The target is the flagellar protein FlgN from unclassified Candidatus Epulonipiscium.

Target sequence: MAGIIFNLSDVLTDQIECYEGLYTLSTYKKTAIVNKDLDLLKEVTAREEEFLGRINILNQQRESILKDIALVSALDYKTITITTLVKKIGESKDISIKLLAQRDELHQVLDKVKAQNNQNKQLLAQSMEFVEYNLNAITSTQFEGMTPNYSKPKGFGNSYGGDDSISLFDFKQ

Starting minibinder: MSDEELEKLGEKFGISSVTDVLAFAAEALDEGPPEDYEDVIAVLKYYKRKFPKHADFIERIIKNFEERLSS

The predicted pose of the binder on its target:
């Protein structure tokens, strides 16, 4: 029993580390946008992809561990959370306190990432001429959201797209 | 749900990048409730189409919700 719950804590630790990595990269992305630093933007995007790949593995590990915990604890995998788990095993145990703290830390890091992403979106919008010149250093993920209804400007090319590169035409609504 | 409704939901959650999709999904899975999971999956499927370079990443997230619903 205790061993599998420590495995959950280990995965949460690794998740926190990965989300902190994404946050740090989001601050470097801000710097790259402000300074029009194409090399930094390319590096940040490559590192971001590495963290996303690791997050997929950790997400799968966490769900597999939670499924096994639910089975042995007579909890329902459909609804299991850190809260329902610690209530089942005892909220005052050291591991229960740690799991709740790890969950809270994950949410705090995610809030930082969301806030920085929103700031980066606003900064990118203010640099419209920068985006219009089809900045290759804003990764392929930056142009991924560009659609055919935006017509490729003559002279820009535009093999470039990314999740962060919502076309400025979309939010000019 | 229509794509227009899904886009408005994505805007409410501040989704403009794959890292925003990650944050949205992580909060939905950690906070629940399971009755929201079908709507969450619909939003994720919309952004899987919108972010095709990360479609595999988003699909794996979708599967986590689907496995919970089917458990």
């Amino acid at each position: 029993m205790a061993g599998i719950i420590f495995n959950l804590s280990d995965v949460l630790t690794d998740q926190i580390e990965c989300y902190e990595g994404l946050y740090t990269l989001s601050t470097y992305k801000k710097t790259a946008i402000v300074n029009k630093d194409l090399d930094l933007l390319k590096e940040v995007t490559a590192r971001e992809e590495e963290f996303l790949g690791r997050i997929n593995i950790l997400n799968q590990q966490r769900e597999s561990i939670l499924k096994d915990i639910a089975l042995v604890s007579a909890l329902d995998y459909k609804t299991i959370t850190i809260t329902t788990l610690v209530k089942k095993i005892g909220e005052s145990k050291d591991i229960s306190i740690k799991l709740l703290a790890q969950r809270d830390e994950l949410h705090q890091v995610l809030d930082k990432v969301k806030a920085q992403n929103n700031q980066n979106k606003q900064l990118l919008a203010q640099s419209m001429e920068f985006v219009e010149y089809n900045l290759n250093a804003i990764t392929s993920t930056q142009f991924e959201g560009m659609t055919p209804n935006y017509s490729k400007p003559k002279g820009f090319g535009n093999s470039y797209g990314g999740d962060d590169s919502i076309s400025l035409f979309d939010f000019k609504q | 749900m229509s794509d227009e409704e899904l886009e408005k939901l994505g805007e409410k959650f501040g989704i403009s990048s794959v890292t925003d999709v990650l944050a949205f999904a992580a909060e939905a899975l950690d906070e629940g409730p399971p009755e929201d999971y079908e709507d969450v999956i619909a939003v994720l499927k919309y952004y899987k189409r919108k972010f095709p370079k990360h479609a595999d990443f988003i699909e794996r997230i979708i599967k986590n919700f689907e496995e919970r619903l089917s458990s």

All structures and binding effects described here come from computer prediction, not from laboratory measurement.

What does Val18Lys/Glu31Phe/Phe51Leu do to the starting binder, the first incumbent? Val18 rests on the target's Leu52, Glu31 grazes its His107, and Phe51 has no stable contact.

Prediction: The mutant underperforms badly in silico. Lys18 forms a salt bridge with the target's Glu49 and Phe31 lies against its Arg103 and His107, but the binder moves. Lost hydrophobic packing on the target's Leu52 and Tyr19 may outweigh these gains.

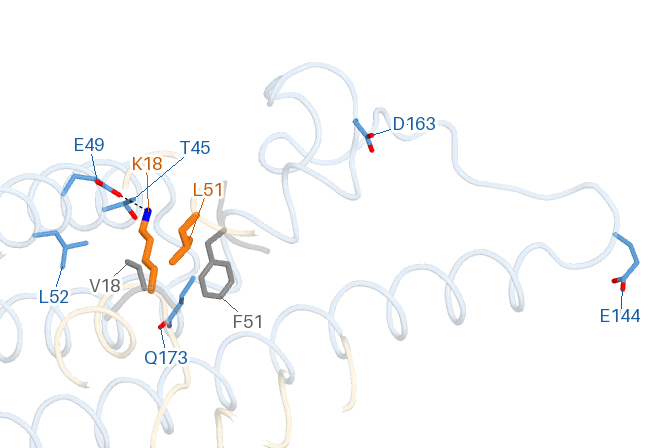
Val18Lys and Phe51Leu with the target's Glu49 and Leu52, with old side chains gray, new ones orange and target residues blue. Each close-up shows one of several predicted models, with close polar atoms joined by dashes; some don't hold up in repeat predictions, and the text doesn't count them.

How does Ala23Glu/Glu31Lys/His54Tyr fare? Ala23 sits against the target's Lys114, Glu31 skims its His107, and His54 hydrogen-bonds to its Glu49.

Prediction: It ranks far worse, and no reliable binding arrangement emerges. Crowding at position 23 or loss of the histidine's bond could be responsible, but neither can be confirmed.

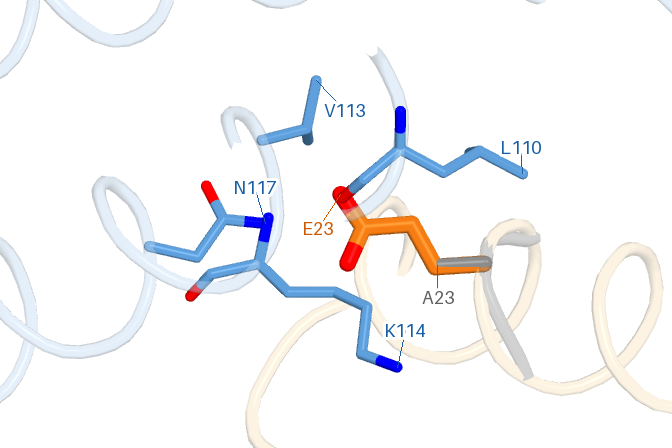
Ala23Glu overlaid on the incumbent's pose, with the target's Leu110, Val113 and Lys114.

What follows from Val18Ser/Phe51Tyr? Val18 touches the target's Leu52, while the loop residue Phe51 has no regular partner.

Prediction: The modelled interaction gets weaker. Both new side chains merely brush the target's C-terminus, and the repositioned binder loses contacts with the target's Tyr19, Thr79 and Asn117. A small, polar serine probably covers a leucine less well than valine does.

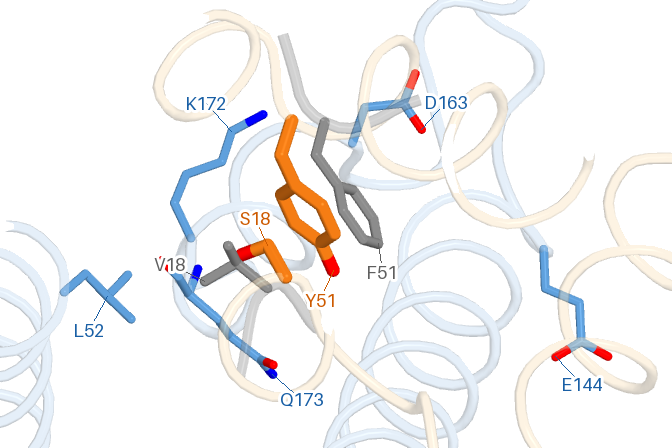
Val18Ser and Phe51Tyr with the target's Leu52, Lys172 and Gln173.

What about Ser17Met/Phe57Lys/Asn64Leu? Ser17 lightly touches the target's Asn117 and Asp164, Phe57 lies on its Leu52 and Asn56, and Asn64 meets its Glu63.

Prediction: Predicted affinity falls. In a shifted pose, Met17 reaches the target's Lys29 and Asn117, and Leu64 its Asn59, Gln60 and Glu63. Lys57 keeps only the Leu52 contact, so losing the aromatic ring may cost more than the other changes supply.

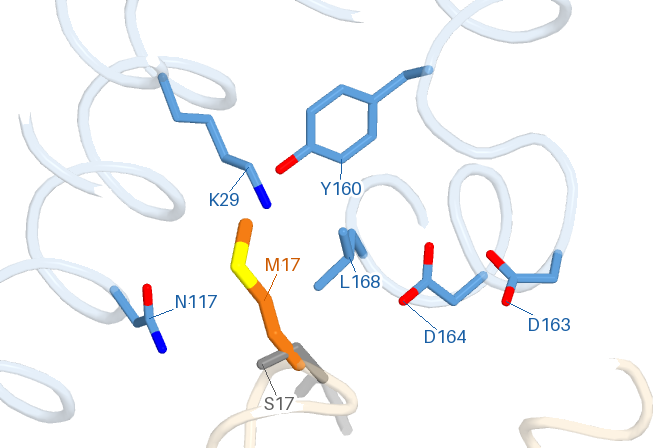
Ser17Met with the target's Lys29, Asn117 and Asp164.

How does Leu22Phe/Ala26Leu compare? Both positions lie in the binder's second helix, where Leu22 contacts the target's Tyr19 and Ile55, and Ala26 hardly reaches its Tyr19 and Leu110.

Prediction: The modelled interface improves, and this mutant becomes the incumbent. The binder settles differently, with Phe22 against the target's Leu52 and Ile55, and Leu26 against its Arg62, Leu106 and Leu110. The larger side chains likely fill this mostly hydrophobic surface better, though their separate contributions are unknown.

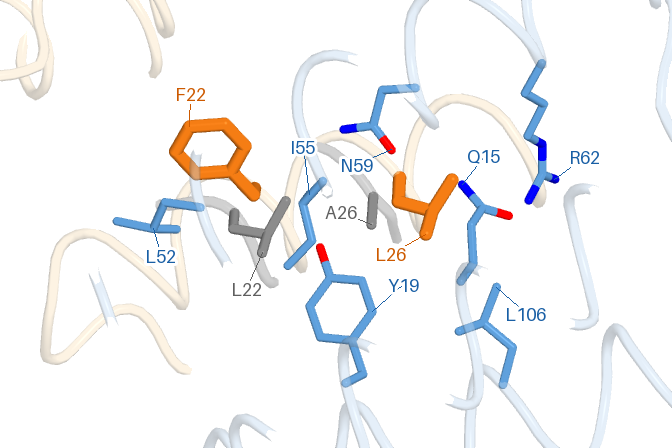
Leu22Phe and Ala26Leu with the target's Tyr19, Leu52, Ile55, Arg62 and Leu106.

What is the effect of Leu26Ile/Arg60Ser? Leu26 nestles against the target's Arg62, Leu106 and Leu110, while Arg60 now only skims its Asn56 and Gln60.

Prediction: The ranking is essentially unchanged, so the incumbent stays. Ile26 contacts the target's Tyr19, Asn59 and Leu110, and Ser60 remains marginal. Position 26 seems to accept either branched hydrophobic side chain.

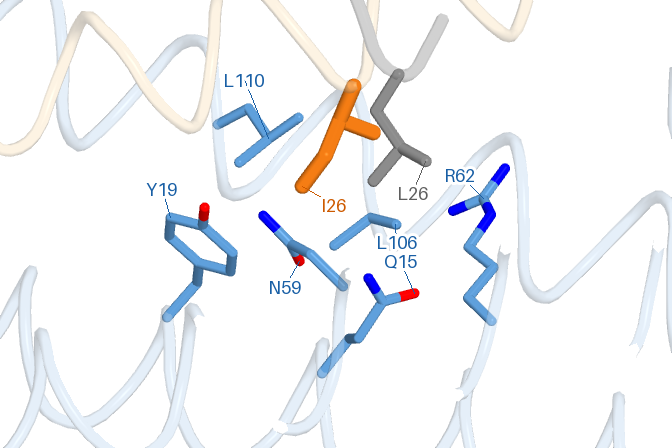
Leu26Ile with the target's Tyr19, Asn59, Leu106 and Leu110.

Where does Gly32Asn/His54Gln rank? Both are loop positions: Gly32 has no lasting contact, and His54 leans on and hydrogen-bonds to the target's Glu49.

Prediction: It ranks worse. Asn32 grazes the target's His107, while Gln54 touches its Leu52 instead of Glu49. The binder shifts and Phe22 leaves the target's Ile55, suggesting that the histidine helps hold the pose.

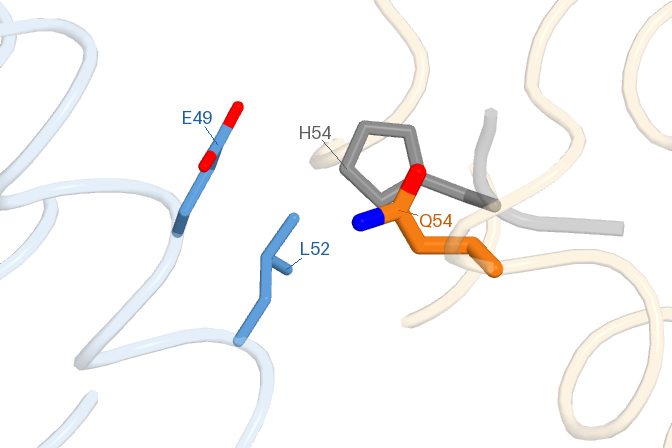
His54Gln with the target's Glu49 and Leu52.

What happens with Pro52Lys/Arg68Ile? Pro52 makes no steady contact. Arg68, in the last helix, forms a salt bridge with the target's Glu63, rests on its Tyr77 and hydrogen-bonds to its Ile80 backbone.

Prediction: The modelled interface deteriorates. Lys52 finds no partner, and Ile68 touches only the target's Lys78. Isoleucine cannot reproduce arginine's polar bonds, which may also explain why the binder's Pro34 comes off the same target loop.

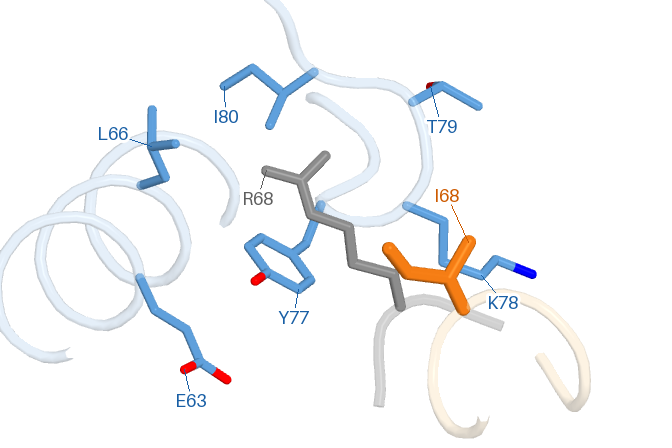
Arg68Ile with the target's Glu63, Tyr77, Lys78 and Ile80.

How does Ser17Asp/Phe22Tyr perform? Ser17 now hydrogen-bonds to the target's Asn117, and Phe22 covers its Leu52 and Ile55.

Prediction: Predicted affinity holds about level, and the incumbent remains. Tyr22 preserves the ring's contacts. Asp17 pairs with the target's Lys29 but sits near its Glu48, so attraction and repulsion may cancel.

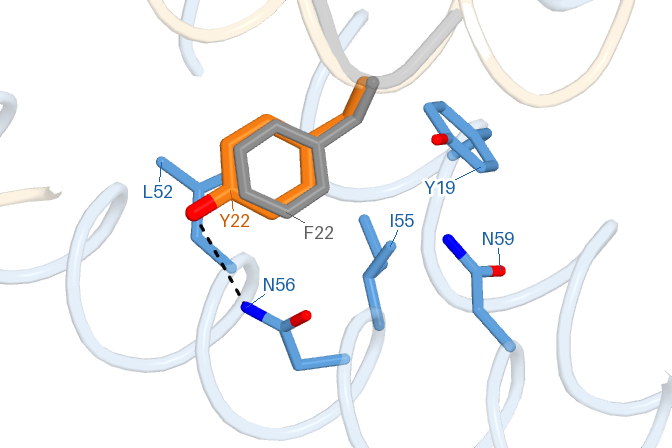
Phe22Tyr with the target's Tyr19, Leu52 and Ile55.

What does Asn64Asp/Leu69Phe bring? Asn64 lies against the target's Glu63, and Leu69 brushes its Lys78.

Prediction: The mutant underperforms in silico. Asp64 scarcely touches Glu63, Phe69 has no stable contact, and the pose moves. Repulsion between the new aspartate and the target's glutamate is a plausible cause.

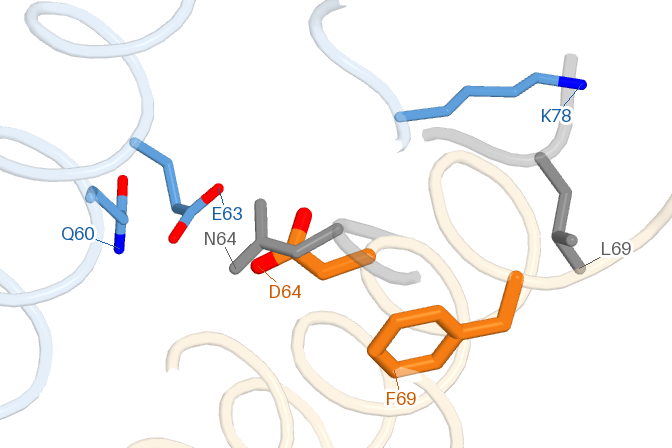
Asn64Asp and Leu69Phe with the target's Gln60, Glu63 and Lys78.

How does Ser17Asp/Glu27Ile/Phe51Leu turn out? Ser17 bonds to the target's Asn117, and Phe51 grazes its Gly162. Glu27 touches the target's Leu110 and pairs with its Lys114, despite the nearby Asp111.

Prediction: The modelled interaction gets weaker. Asp17 repeats its earlier contacts, Leu51 has no steady partner, and Ile27 retains only Leu110. The binder shifts, and its Asp20 and Ala23 also leave Lys114. Since Ser17Asp is tolerated alongside Phe22Tyr, the lost salt bridge is the likelier culprit.

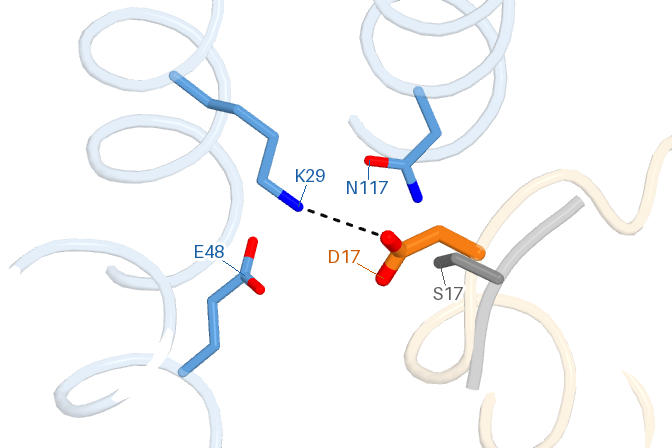
Ser17Asp with the target's Lys29, Glu48 and Asn117, the old binder overlaid on the new pose.

What comes of Phe57Ala/Arg60Met/Arg68Gln? Phe57 spans the target's Leu52, Gly53 and Asn56, Arg60 skims its Asn56 and Gln60, and Arg68 engages its Glu63, Tyr77 and Ile80.

Prediction: Predicted affinity falls. Met60 meets the target's Gln60, but Ala57 and Gln68 make only glancing contacts in a displaced pose. The last helix has probably lost support at both ends.

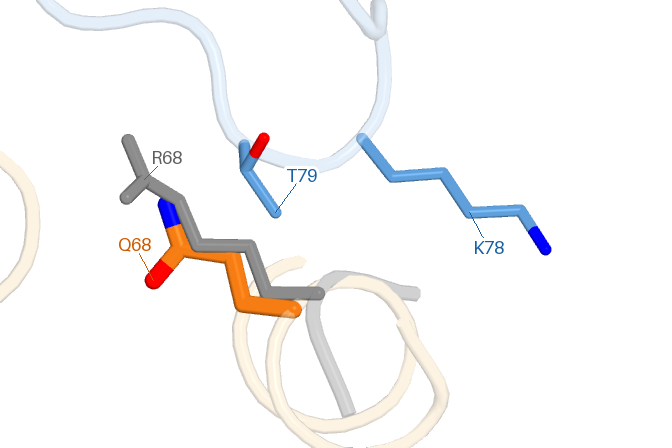
Arg68Gln with the target's Lys78 and Thr79, the old binder overlaid on the new pose.

How does Phe13Tyr/Asp20Glu/Arg60Tyr compare? Phe13 hydrogen-bonds through its backbone to the target's Lys114, Asp20 touches Lys114 and bonds to the target's Asn117, and Arg60 is peripheral.

Prediction: It ranks about the same and is not kept. Glu20 reproduces the aspartate's contacts, while Tyr13 and Tyr60 only brush the target. The vanished backbone bond appears dispensable here.

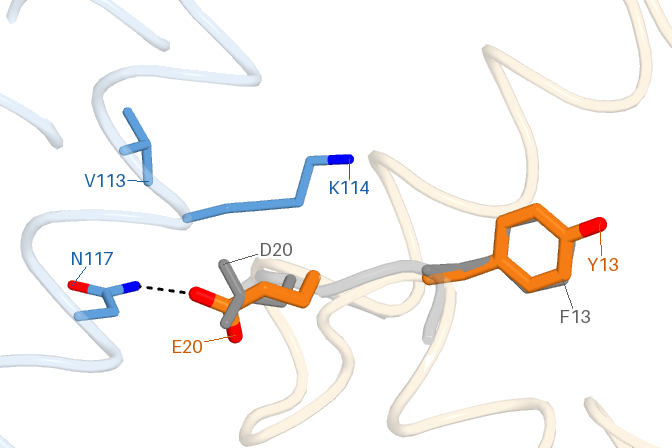
Asp20Glu and Phe13Tyr with the target's Val113, Lys114 and Asn117.

What results from Arg68Lys/Leu69Glu? Arg68 links the target's Glu63, Tyr77 and Ile80, while Leu69 lightly touches its Lys78.

Prediction: The modelled interface deteriorates sharply. The binder moves, Lys68 only grazes Lys78, and Glu69 has no partner. Positive charge alone seems insufficient, perhaps because lysine lacks arginine's broad hydrogen-bonding tip, although Glu69 may share the blame.

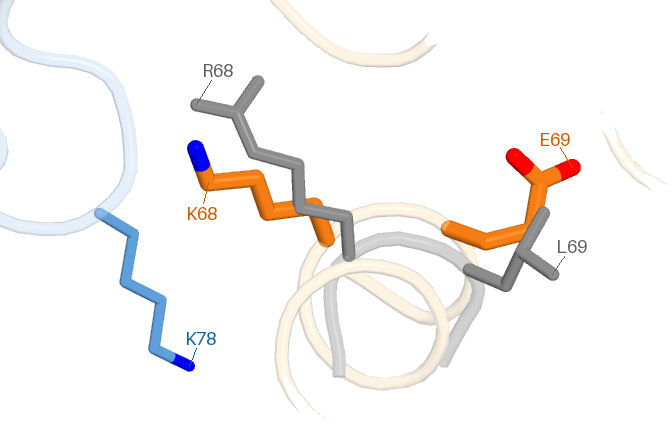
Arg68Lys and Leu69Glu with the target's Lys78, the old binder overlaid on the new pose.

Where does Ser16Lys/His54Asp land? Ser16 sits against the target's Asn117 and bonds to its Asn118, and His54 bonds to its Glu49.

Prediction: It ranks far worse, with no trustworthy pose from which to read contacts. Asp54 would face the target's acidic Glu49, and Lys16 would lie near its basic Lys121, so repulsion is possible at either site.

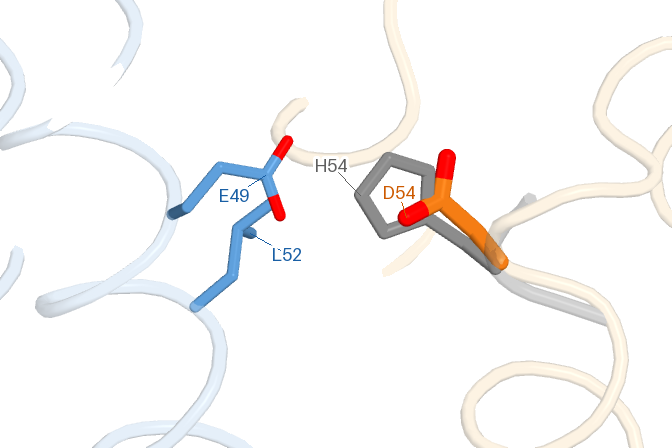
His54Asp overlaid on the incumbent's pose, with the target's Glu49 and Leu52.

What is expected of Ser17Asn/Arg60Tyr/Arg68Phe? Ser17 bonds to the target's Asn117, Arg60 hardly reaches its Asn56 and Gln60, and Arg68 holds its Glu63, Tyr77 and Ile80.

Prediction: Predicted affinity falls steeply. In an altered pose, Asn17 touches Asn117 without the hydrogen bond, Tyr60 bonds to Glu63, and Phe68 lies on the target's Thr79. These contacts apparently cannot replace the arginine's network.

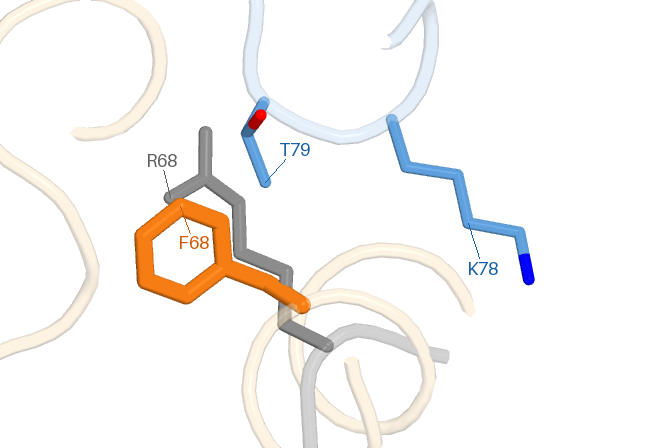
Arg68Phe with the target's Lys78 and Thr79, the old binder overlaid on the new pose.

How does Glu31Tyr/Phe51Tyr/Arg60Asn fare? All three old residues make only faint contact: Glu31 with the target's His107, Phe51 with its Gly162, and Arg60 with its Asn56 and Gln60.

Prediction: The mutant outperforms the incumbent in silico and replaces it. Tyr31 lies against the target's Arg103 and His107 and hydrogen-bonds to Arg103, while Asn60 bonds to Asn56. Tyr51 has no steady contact. The pose adjusts, bringing Leu26 onto the target's Tyr19. The new bonds at previously underused positions plausibly explain the gain, though no change is tested alone.

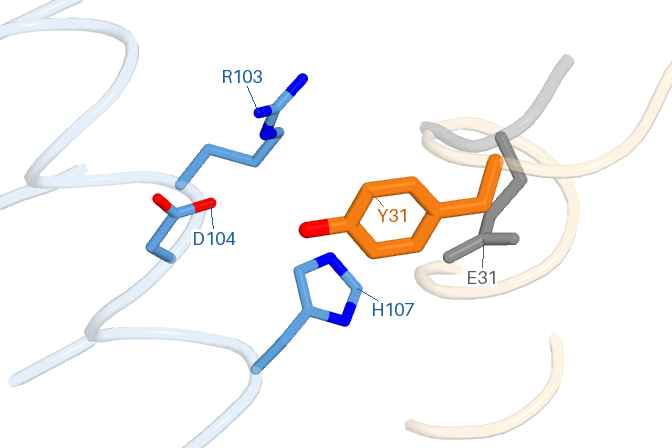
Glu31Tyr with the target's Arg103, Asp104 and His107.

What does Leu26Glu/Tyr51Phe/Arg68Ala do? Leu26 contacts the target's Tyr19 and Leu110, Tyr51 has no partner, and Arg68 engages the target's Glu63, Tyr77, Lys78 and Ile80.

Prediction: The modelled interaction gets much weaker. Glu26 bonds to the target's Gln15 and pairs with its Arg62, but Ala68 and Phe51 make no stable contact, and the shifted binder loses Tyr31's hydrogen bond. Removing the arginine and placing a charge among leucines may both hurt.

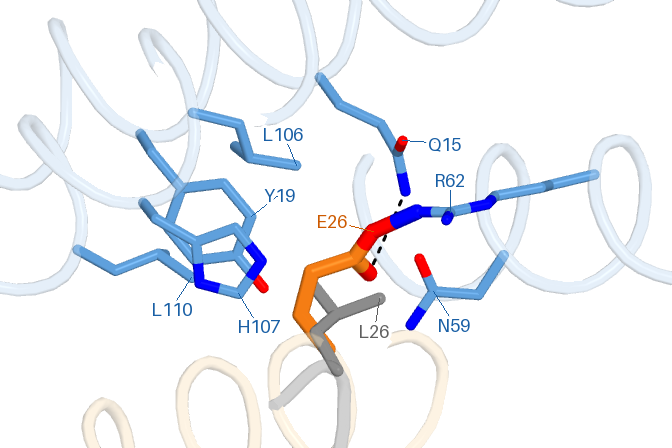
Leu26Glu with the target's Gln15, Arg62, Leu106 and Leu110.

The best design overall carries Leu22Phe/Ala26Leu/Glu31Tyr/Phe51Tyr/Arg60Asn. It ranks far better than the start and has a confidently predicted interface.

Final sequence: MSDEELEKLGEKFGISSVTDVFAFALEALDYGPPEDYEDVIAVLKYYKRKYPKHADFIENIIKNFEERLSS

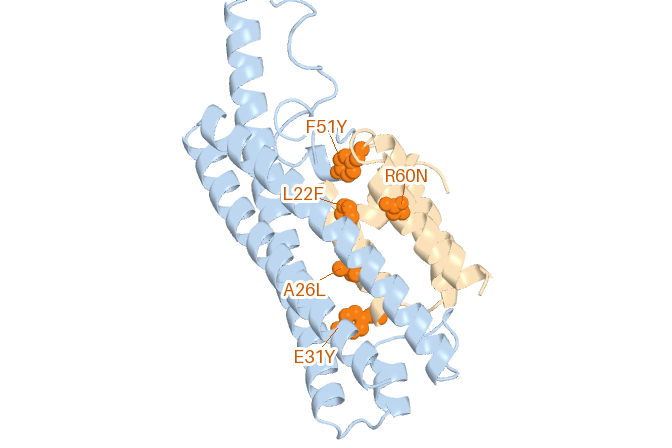
The whole final complex, with the target pale blue, the binder pale orange and side chains that differ from the start as orange spheres.

For this target, the predictions favor a hydrophobic center on the binder's second helix: an aromatic ring at 22 against the target's Leu52 and Ile55, and leucine or isoleucine at 26 against its Tyr19 and Leu110. They also favor keeping the binder's Val18 and Ala23, with Phe57 adding cover over the target's Leu52.

Around that center, they favor matched polar partners. The binder's Ser16 and Asp20 meet the target's Asn118 and Asn117, Glu27 pairs with its Lys114, and Asp30 with its Arg62. The binder's Tyr31, His54 and Asn60 hydrogen-bond to the target's Arg103, Glu49 and Asn56, respectively. The binder's Arg68 ties the target's Glu63 to its Tyr77–Ile80 loop.

Every mutant that replaces the binder's Arg68, His54 or Phe57 ranks worse, though always with other changes present. The predictions also argue against acidic side chains facing the target's Glu49 or Glu63, and against trading hydrophobic packing for a new salt bridge.